The site on this target, a WW domain-containing protein from Digenea, poses a problem of mixed chemistry. Its helical face sets leucines among acidic and basic side chains, with a polar loop at one end, so a binder has to cover hydrophobic surface without stranding the charges around it. All structures and binding outcomes here are computed predictions, not measurements.

Target sequence: MDPLPAGWEMRLDESTGRYYFVDHNSKSTQWRHPITQKVYQPAKTAYINGNAEEAIEQTEDDVKQTLSSKNVTDVVRRARLLQPEIDSFEGTQTDKEYLRLMETLERLTLELDAVEHHGQQDIRSMRGAAVREIQQLIGTLEARARKTSSTHKSTNSSESH

Starting minibinder: SLTPEQEKFIEVVLPELREALERAKRGEADPYQEIKVLWKYRNKASEFGIDDLDFNRQLREIPRELRALARQ

Predicted structure:
């Protein structure tokens, strides 16, 4: 979008689905950009006369991108729900709870692999960041299980007088 | 130390883990399907109480290598 002059603001008119421009200097509004003289609309709105197919494609692309972003966000939310259980984990890596947590984290990683980015770099970046966050949770769980095993072995040795 | 039953489990399963990876490297298997099979072996290893550092590391790392192949 071309930059607006000082004192200008762009707003969405929900009744028409088009952007309009507010000039706070003169306290007026207009449909056209003050410099380019063009009318603007959200990418998903069919404002091109006679081209319903183009409008459908833009709406479909917005839905695909929104679904991909929601899928990544949902996976991250579910992974973060495990944080308290991981941070308080006191078992070893043979415990059923360790395996449940680990398999859940690994399944979430595979769900992220299945998220289509549709050529969108921001979706790729979100997915990559989500994978790294889950891998950090996995690392924390592994580290806690190792400490528990080492602590139990040391305690048992001390008790075997 | 491992019981004879635990040693036998490792002896049978470890070659299968390695072969799953090699099949995927040759393009002869779907890496994601191999990962799911290996998770089943990991669950069985837990039921047997196997506490062998190297075996448990391979159960953890081979699925990671398979995932990397799937993403190529």
């Amino acid at each position: 979008m071309d930059p607006l002059p000082a004192g200008w603001e762009m707003r969405l008119d929900e009744s028409t689905g088009r952007y309009y421009f507010v000039d706070h200097n003169s306290k007026s509004t207009q449909w056209r950009h003050p410099i380019t003289q063009k009318v603007y609309q959200p990418a998903k709105t069919a404002y091109i006369n006679g081209n319903a197919e183009e409008a459908i494609e833009q709406t479909e692309d917005d839905v695909k991108q929104t679904l991909s972003s929601k899928n990544v966000t949902d996976v991250v939310r579910r992974a973060r729900l495990l944080q308290p259980e991981i941070d308080s984990f006191e078992g070893t890596q043979t415990d059923k709870e360790y395996l449940r947590l680990m398999e859940t984290l690994e399944r979430l990683t595979l769900e992220l692999d299945a998220v289509e980015h549709h050529g969108q770099q921001d979706i790729r970046s979100m997915r990559g960041a989500a994978v790294r966050e889950i891998q950090q949770l996995i690392g924390t769980l592994e580290a806690r299980a190792r400490k528990t095993s080492s602590t139990h072995k040391s305690t048992n040795s001390s008790e075997s007088h | 130390s491992l019981t004879p039953e635990q040693e036998k489990f490792i002896e049978v399963v470890l070659p299968e883990l390695r072969e799953a990876l090699e099949r995927a490297k040759r393009g002869e298997a779907d890496p994601y399907q191999e990962i799911k099979v290996l998770w089943k072996y990991r669950n069985k290893a837990s039921e047997f109480g196997i506490d062998d550092l190297d075996f448990n590391r391979q159960l953890r790392e081979i699925p990671r290598e398979l995932r990397a192949l799937a993403r190529q």

In the starting model, the binder's second helix presents Y32, W39, R42 and S46 to the target, and its third helix presents R67 and R71. Every swap is made in the binder, on the baseline, meaning the best design so far.

## Trial 1: position 56

With N to D at position 56, predicted affinity falls sharply. N56, in the third helix, has no lasting contact with the target, yet the variant cannot be placed with confidence. The added negative charge may be unwelcome, but the contacts do not explain the loss.

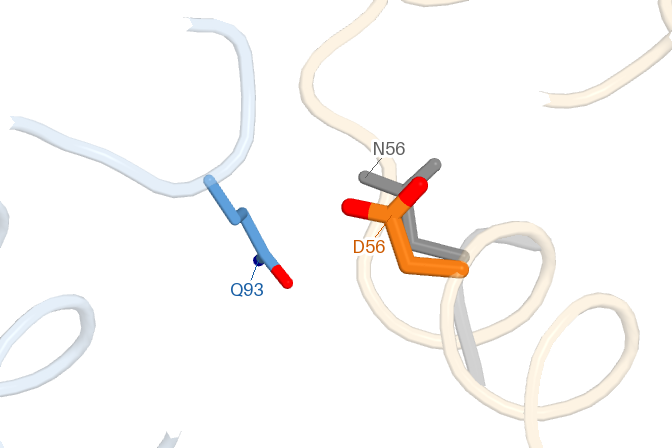
N to D at position 56, overlaid on the earlier pose near target Q93, with the old side chain gray, the new one orange and target residues blue. In every panel, a dashed line is a polar contact in that particular model; the text follows the consensus of the predictions, so the two can differ.

## Trial 2: positions 60 and 67

The variant with R to L at position 60 and R to Y at position 67 is a much weaker predicted binder. R60 only grazes target Q93 and E142, while R67 lies against target T109 and L110 and forms a salt bridge with D113. No reliable pose emerges. Tyrosine cannot replace that charge pair, a plausible cause, though either swap could be responsible.

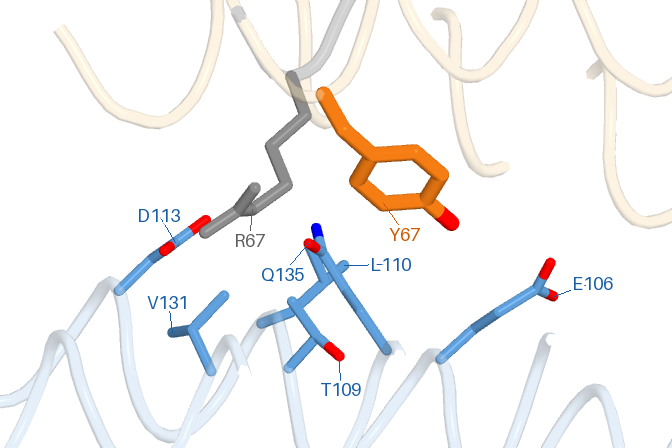
R to Y at position 67, overlaid on the earlier pose near target T109, L110 and D113.

## Trial 3: position 60

Predicted binding improves after R to K at position 60, and this variant becomes the baseline. The arginine brushes target Q93 and E142, and the lysine only E142. A shorter side chain that stays positive may fit better beside that glutamate, but such faint contacts say little about why.

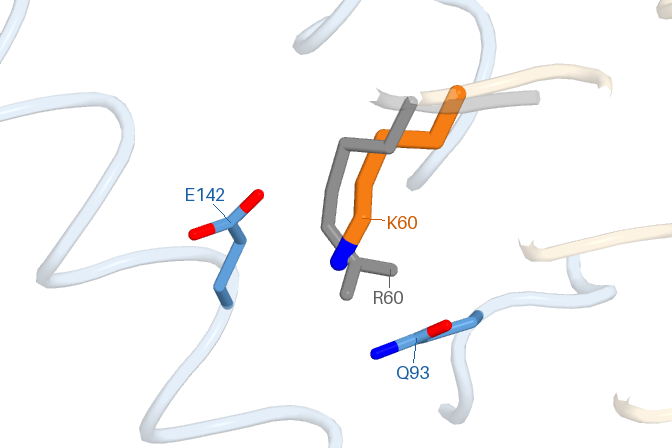
R to K at position 60, with target Q93 and E142.

## Trial 4: positions 56 and 67

Here is what N to L at position 56 and R to K at position 67 do: they lower predicted affinity greatly. The binding mode becomes uncertain. Lysine keeps the charge of R67 but may lack the reach and flat guanidinium group to serve target T109, L110 and D113 together. The leucine's share cannot be separated.

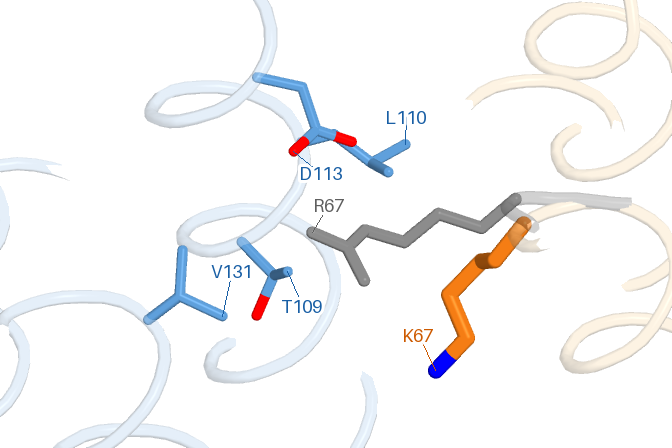
R to K at position 67, overlaid on the earlier pose near target T109, L110 and D113.

## Trial 5: position 46

With S to E at position 46, modelled affinity drops steeply. S46 hydrogen-bonds to the backbone of T94 in the target's loop, and the variant has no dependable pose. Glutamate is probably too long for so close an approach, and it brings negative charge near target D95.

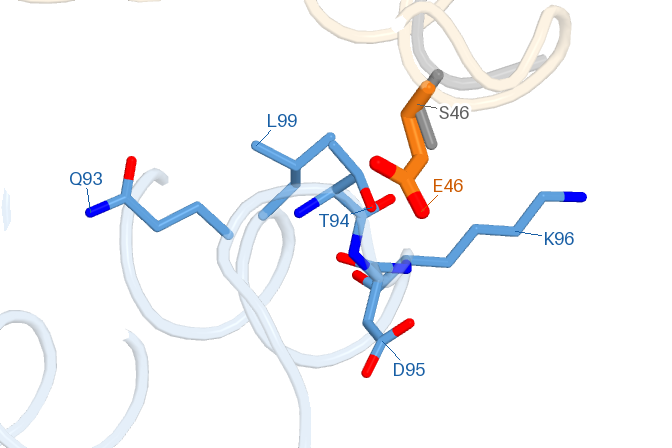
S to E at position 46, overlaid on the earlier pose near target T94, D95 and K96.

## Trial 6: positions 32 and 51

Combining Y to E at position 32 with D to M at position 51 gives a far weaker predicted binder. Y32 rests on target L110 and D113 and hydrogen-bonds to the latter, while D51, in a binder loop, skims target T94. The variant finds no convincing placement. Trading the ring for an acid beside an aspartate is the likelier culprit, though it is not tested alone.

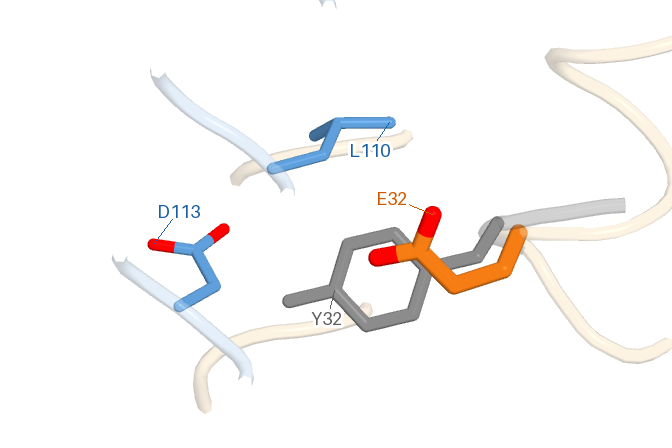
Y to E at position 32, overlaid on the earlier pose near target L110 and D113.

## Trial 7: position 34

Predicted binding deteriorates badly after E to H at position 34. E34 sits in the second helix without any persistent target contact, so the interface does not explain why the pose becomes unreliable. An effect within the binder itself is possible.

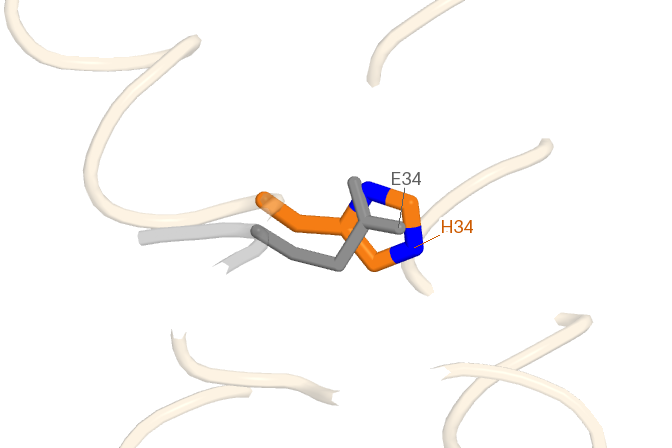
E to H at position 34, overlaid on the earlier pose, with no target residue close enough to draw.

## Trial 8: positions 51 and 71

Swapping D to T at position 51 and R to N at position 71 lowers expected affinity greatly. R71 forms a salt bridge with target D113, though it also sits near the positive target R127. Asparagine would remove both attraction and repulsion, and the complex is no longer well defined. The bridge may matter more, but the loss of D51 beside target T94 could also contribute.

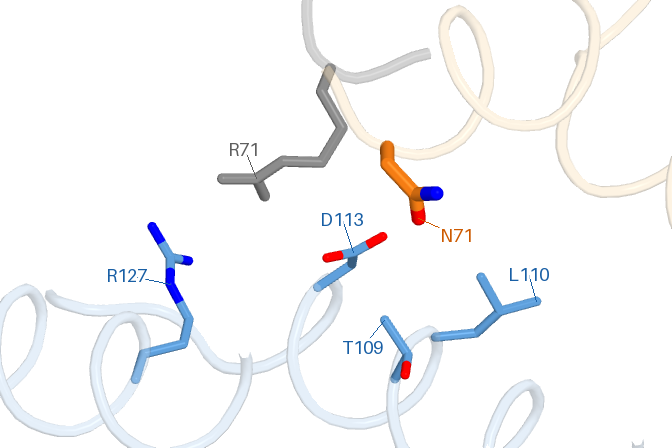
R to N at position 71, overlaid on the earlier pose near target D113 and R127.

## Trial 9: position 39

With W to K at position 39, predicted affinity plunges. W39 spreads across target E103, E106, R107 and L110 and hydrogen-bonds to E106. Lysine might seem to suit the glutamates, but it yields no trustworthy pose. The patch appears to need the broad indole ring more than another charge.

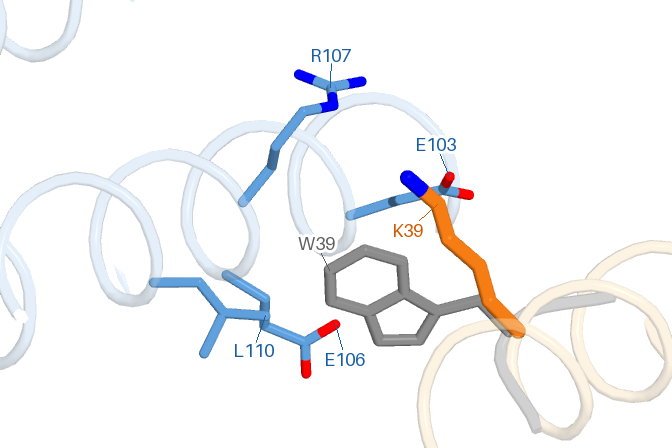
W to K at position 39, overlaid on the earlier pose near target E103, E106, R107 and L110.

## Trial 10: positions 39 and 56

The variant pairing W to K at position 39 with N to K at position 56 is a much weaker binder in the prediction. Again no settled pose appears. The tryptophan swap does this alone, so all that can be said of K56 is that it offers no rescue.

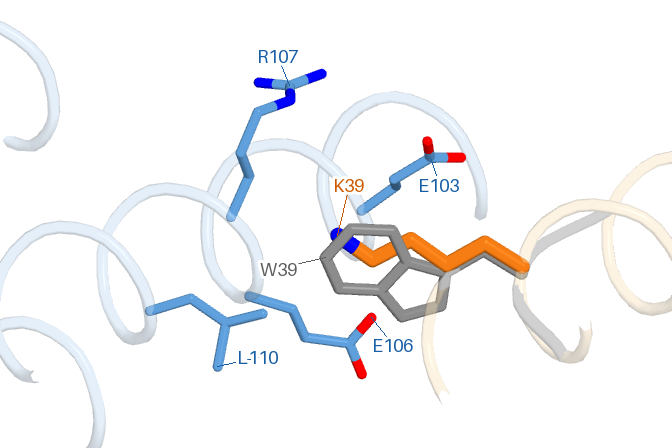
W to K at position 39, from the paired variant, overlaid on the earlier pose near target E103, E106, R107 and L110.

## Trial 11: positions 53 and 56

Predicted binding improves greatly after L to P at position 53 and N to F at position 56, and both enter the baseline. Where N56 made no lasting contact, F56 lies against Q93 and T94 of the target's loop, whose polar residues also offer carbon surface to a ring. Position 53 stays off the interface, though proline may help define the start of the third helix. The new packing is an appealing explanation, but neither swap is isolated. In this baseline, K60 also forms a salt bridge with target E142.

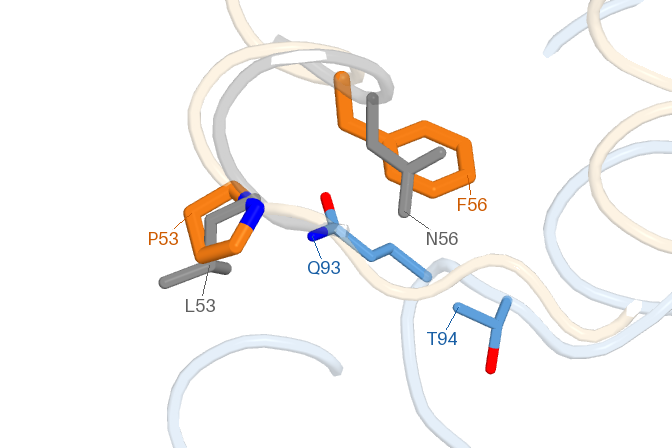
N to F at position 56 and L to P at position 53, with target Q93 and T94.

## Trial 12: positions 39 and 67

Here is what W to E at position 39 and R to Y at position 67 do: they lower predicted affinity. The binder adopts a different pose. E39 leaves the tryptophan's patch, hydrogen-bonds to target Y98 and presses against the like-charged E142. Y67 lies on target M102, E103 and E106, with no bridge to D113. The new contacts apparently fail to repay the old.

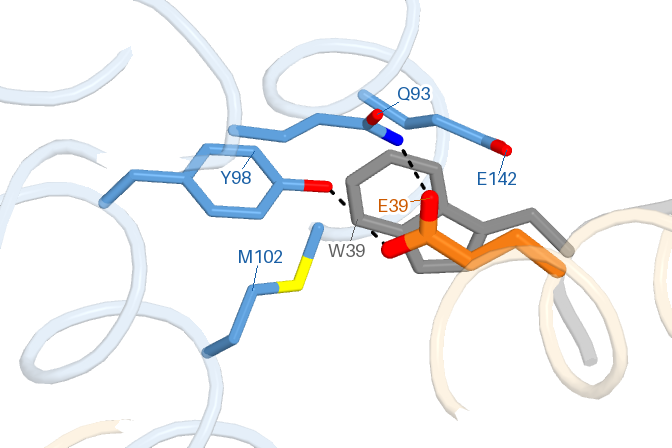
W to E at position 39, with the old binder overlaid on the new pose near target Y98 and E142.

## Trial 13: positions 46 and 60

With S to E at position 46 and K to R at position 60, computed affinity falls sharply. The pose shifts here too. E46 gives up the serine's bond to target T94 for a salt bridge with R127 and contact with G128. R60 sits on target L110 and pairs with D113, where the lysine paired with E142. Fresh salt bridges in a displaced pose need not signal a better design.

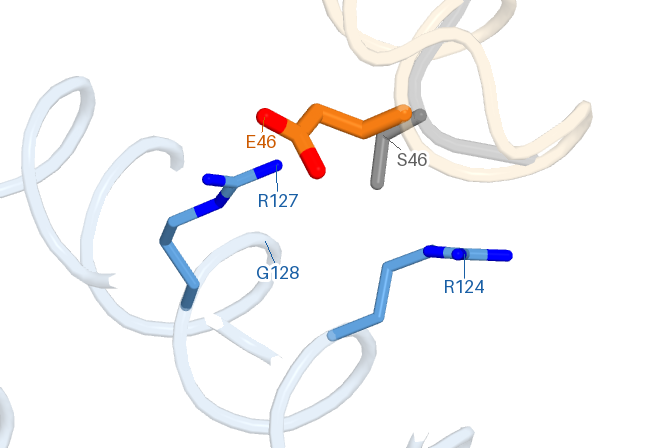
S to E at position 46, with the old binder overlaid on the new pose near target R127 and G128.

## Trial 14: positions 32 and 63

Y to R at position 32 with P to F at position 63 makes a far weaker predicted binder. R32 only skims target L110, D113 and A114, losing the tyrosine's packing and hydrogen bond despite a charge that complements D113. F63, in the third helix, reaches target E106, where proline had no stable contact. Binder N43 also loses a hydrogen bond to target E103.

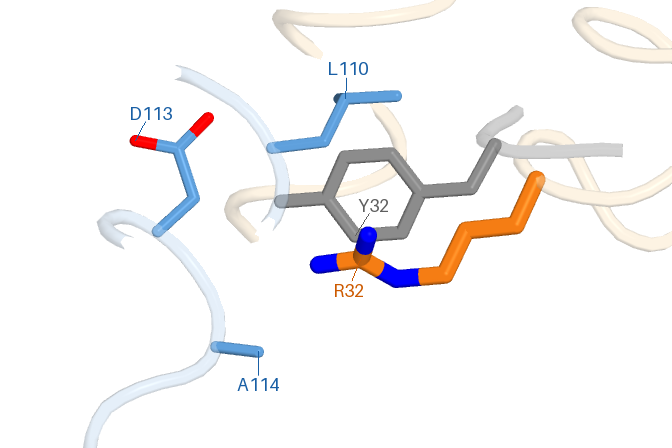
Y to R at position 32, with target L110, D113 and A114.

## Trial 15: positions 46 and 63

Modelled binding deteriorates severely after S to E at position 46 and P to F at position 63. The variant cannot be positioned reliably. This echoes trial 5 and suggests that losing the serine's bond to the target T94 backbone remains costly.

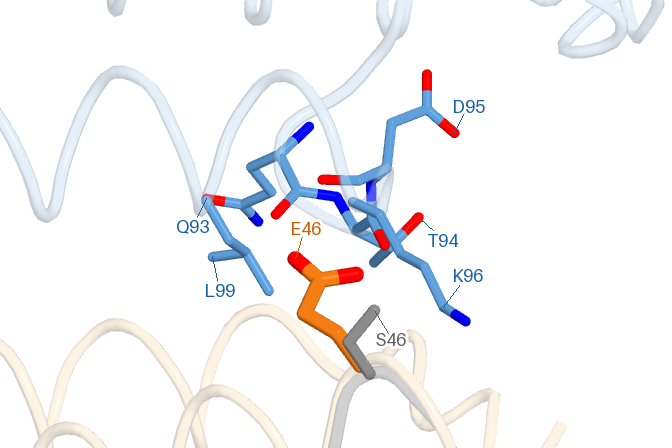
S to E at position 46, overlaid on the earlier pose near target T94, D95 and L99.

## Trial 16: position 63

Swapping P to F at position 63 alone keeps predicted affinity about the same, and the baseline stands. F63 gains contact with target E106, and binder S46 settles against target T94. However, binder Y32 lets go of target D113, and binder N43 loses its bond to target E103. Gains and losses seem to cancel, which points to the swaps at 32 and 46 as the main trouble in trials 14 and 15.

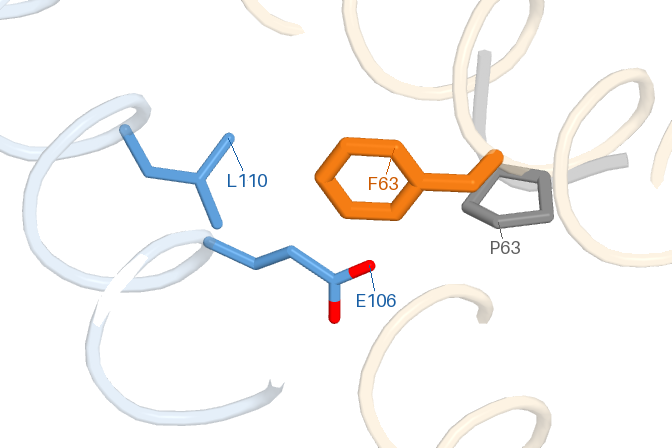
P to F at position 63, with target E106 and L110.

## Trial 17: positions 46 and 47

With S to E at position 46 and E to K at position 47, expected affinity drops heavily. E47 has no regular target contact, and the variant lacks a credible pose. Reversing the neighboring charge does not make up for replacing the serine at target T94, which suggests a problem of fit as well as charge.

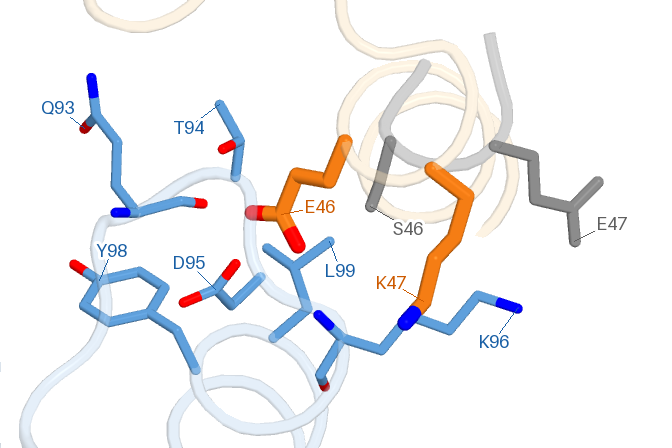
S to E at position 46 and E to K at position 47, overlaid on the earlier pose near target T94, D95 and K96.

## Trial 18: position 32

The variant with Y to N at position 32 is a much weaker predicted binder. N32 just brushes target L110 and loses D113 altogether. Binder R71 no longer sits close to target R127, but any relief is insufficient. Asparagine can hydrogen-bond, so the tyrosine's reach and ring surface are probably what is missing.

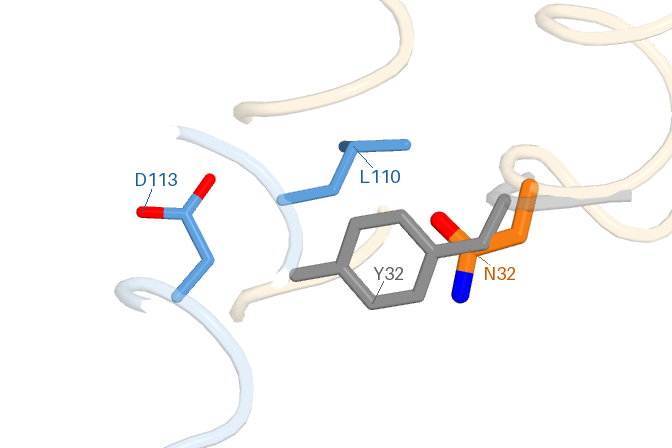
Y to N at position 32, with target L110 and D113.

## Trial 19: positions 32 and 67

Predicted binding deteriorates sharply after Y to R at position 32 and R to W at position 67. Both original side chains cover target L110 and bond with D113, and without them the pose is undetermined. Exchanging the places of ring and charge apparently does not preserve the fit, though the individual costs are unknown.

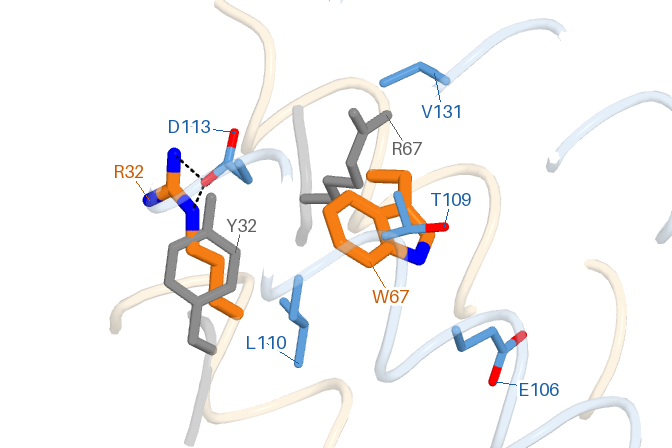
R to W at position 67 and Y to R at position 32, overlaid on the earlier pose near target T109, L110 and D113.

## What this target wants

The best design comes from trial 11 and carries L to P at position 53, N to F at position 56 and R to K at position 60. It is predicted to bind far better than the start, with a confidently modelled interface.

Final sequence: SLTPEQEKFIEVVLPELREALERAKRGEADPYQEIKVLWKYRNKASEFGIDDPDFFRQLKEIPRELRALARQ

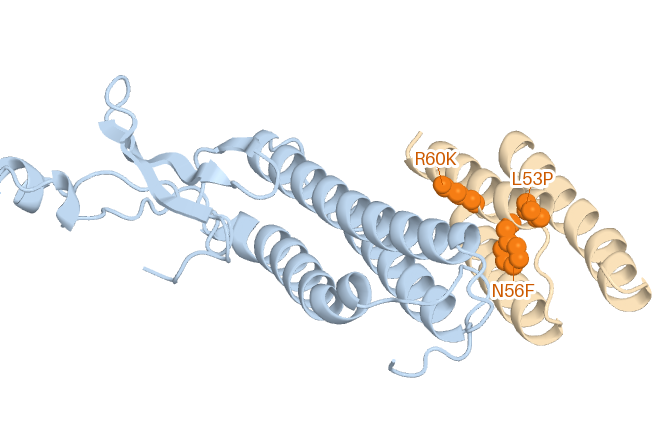
The whole final complex, with the target pale blue, the binder pale orange and the side chains that differ from the start as orange spheres.

The predictions favor large aromatic side chains on the target's helical face: binder W39 over target E103 through L110, and binder Y32 covering target L110 while bonding to D113. Binder I35 adds to the cover on that leucine. Around this core they favor positive partners for the target's acids, with binder R42 at E106, R67 and R71 at D113, and K60 at E142, plus a hydrogen bond from binder N43 to target E103. The evidence for R67 and R71 comes only from paired swaps, and R42 is untested.

At the target's loop, the predictions favor the small binder S46 against the T94 backbone and the aromatic binder F56, introduced together with P53, on Q93 and T94. They argue against glutamate at 46, aspartate at 56, histidine at 34, and trading the rings at 32 or 39 for charged or small polar side chains. Extra contact, as at position 63, brings no predicted gain when established bonds give way to it.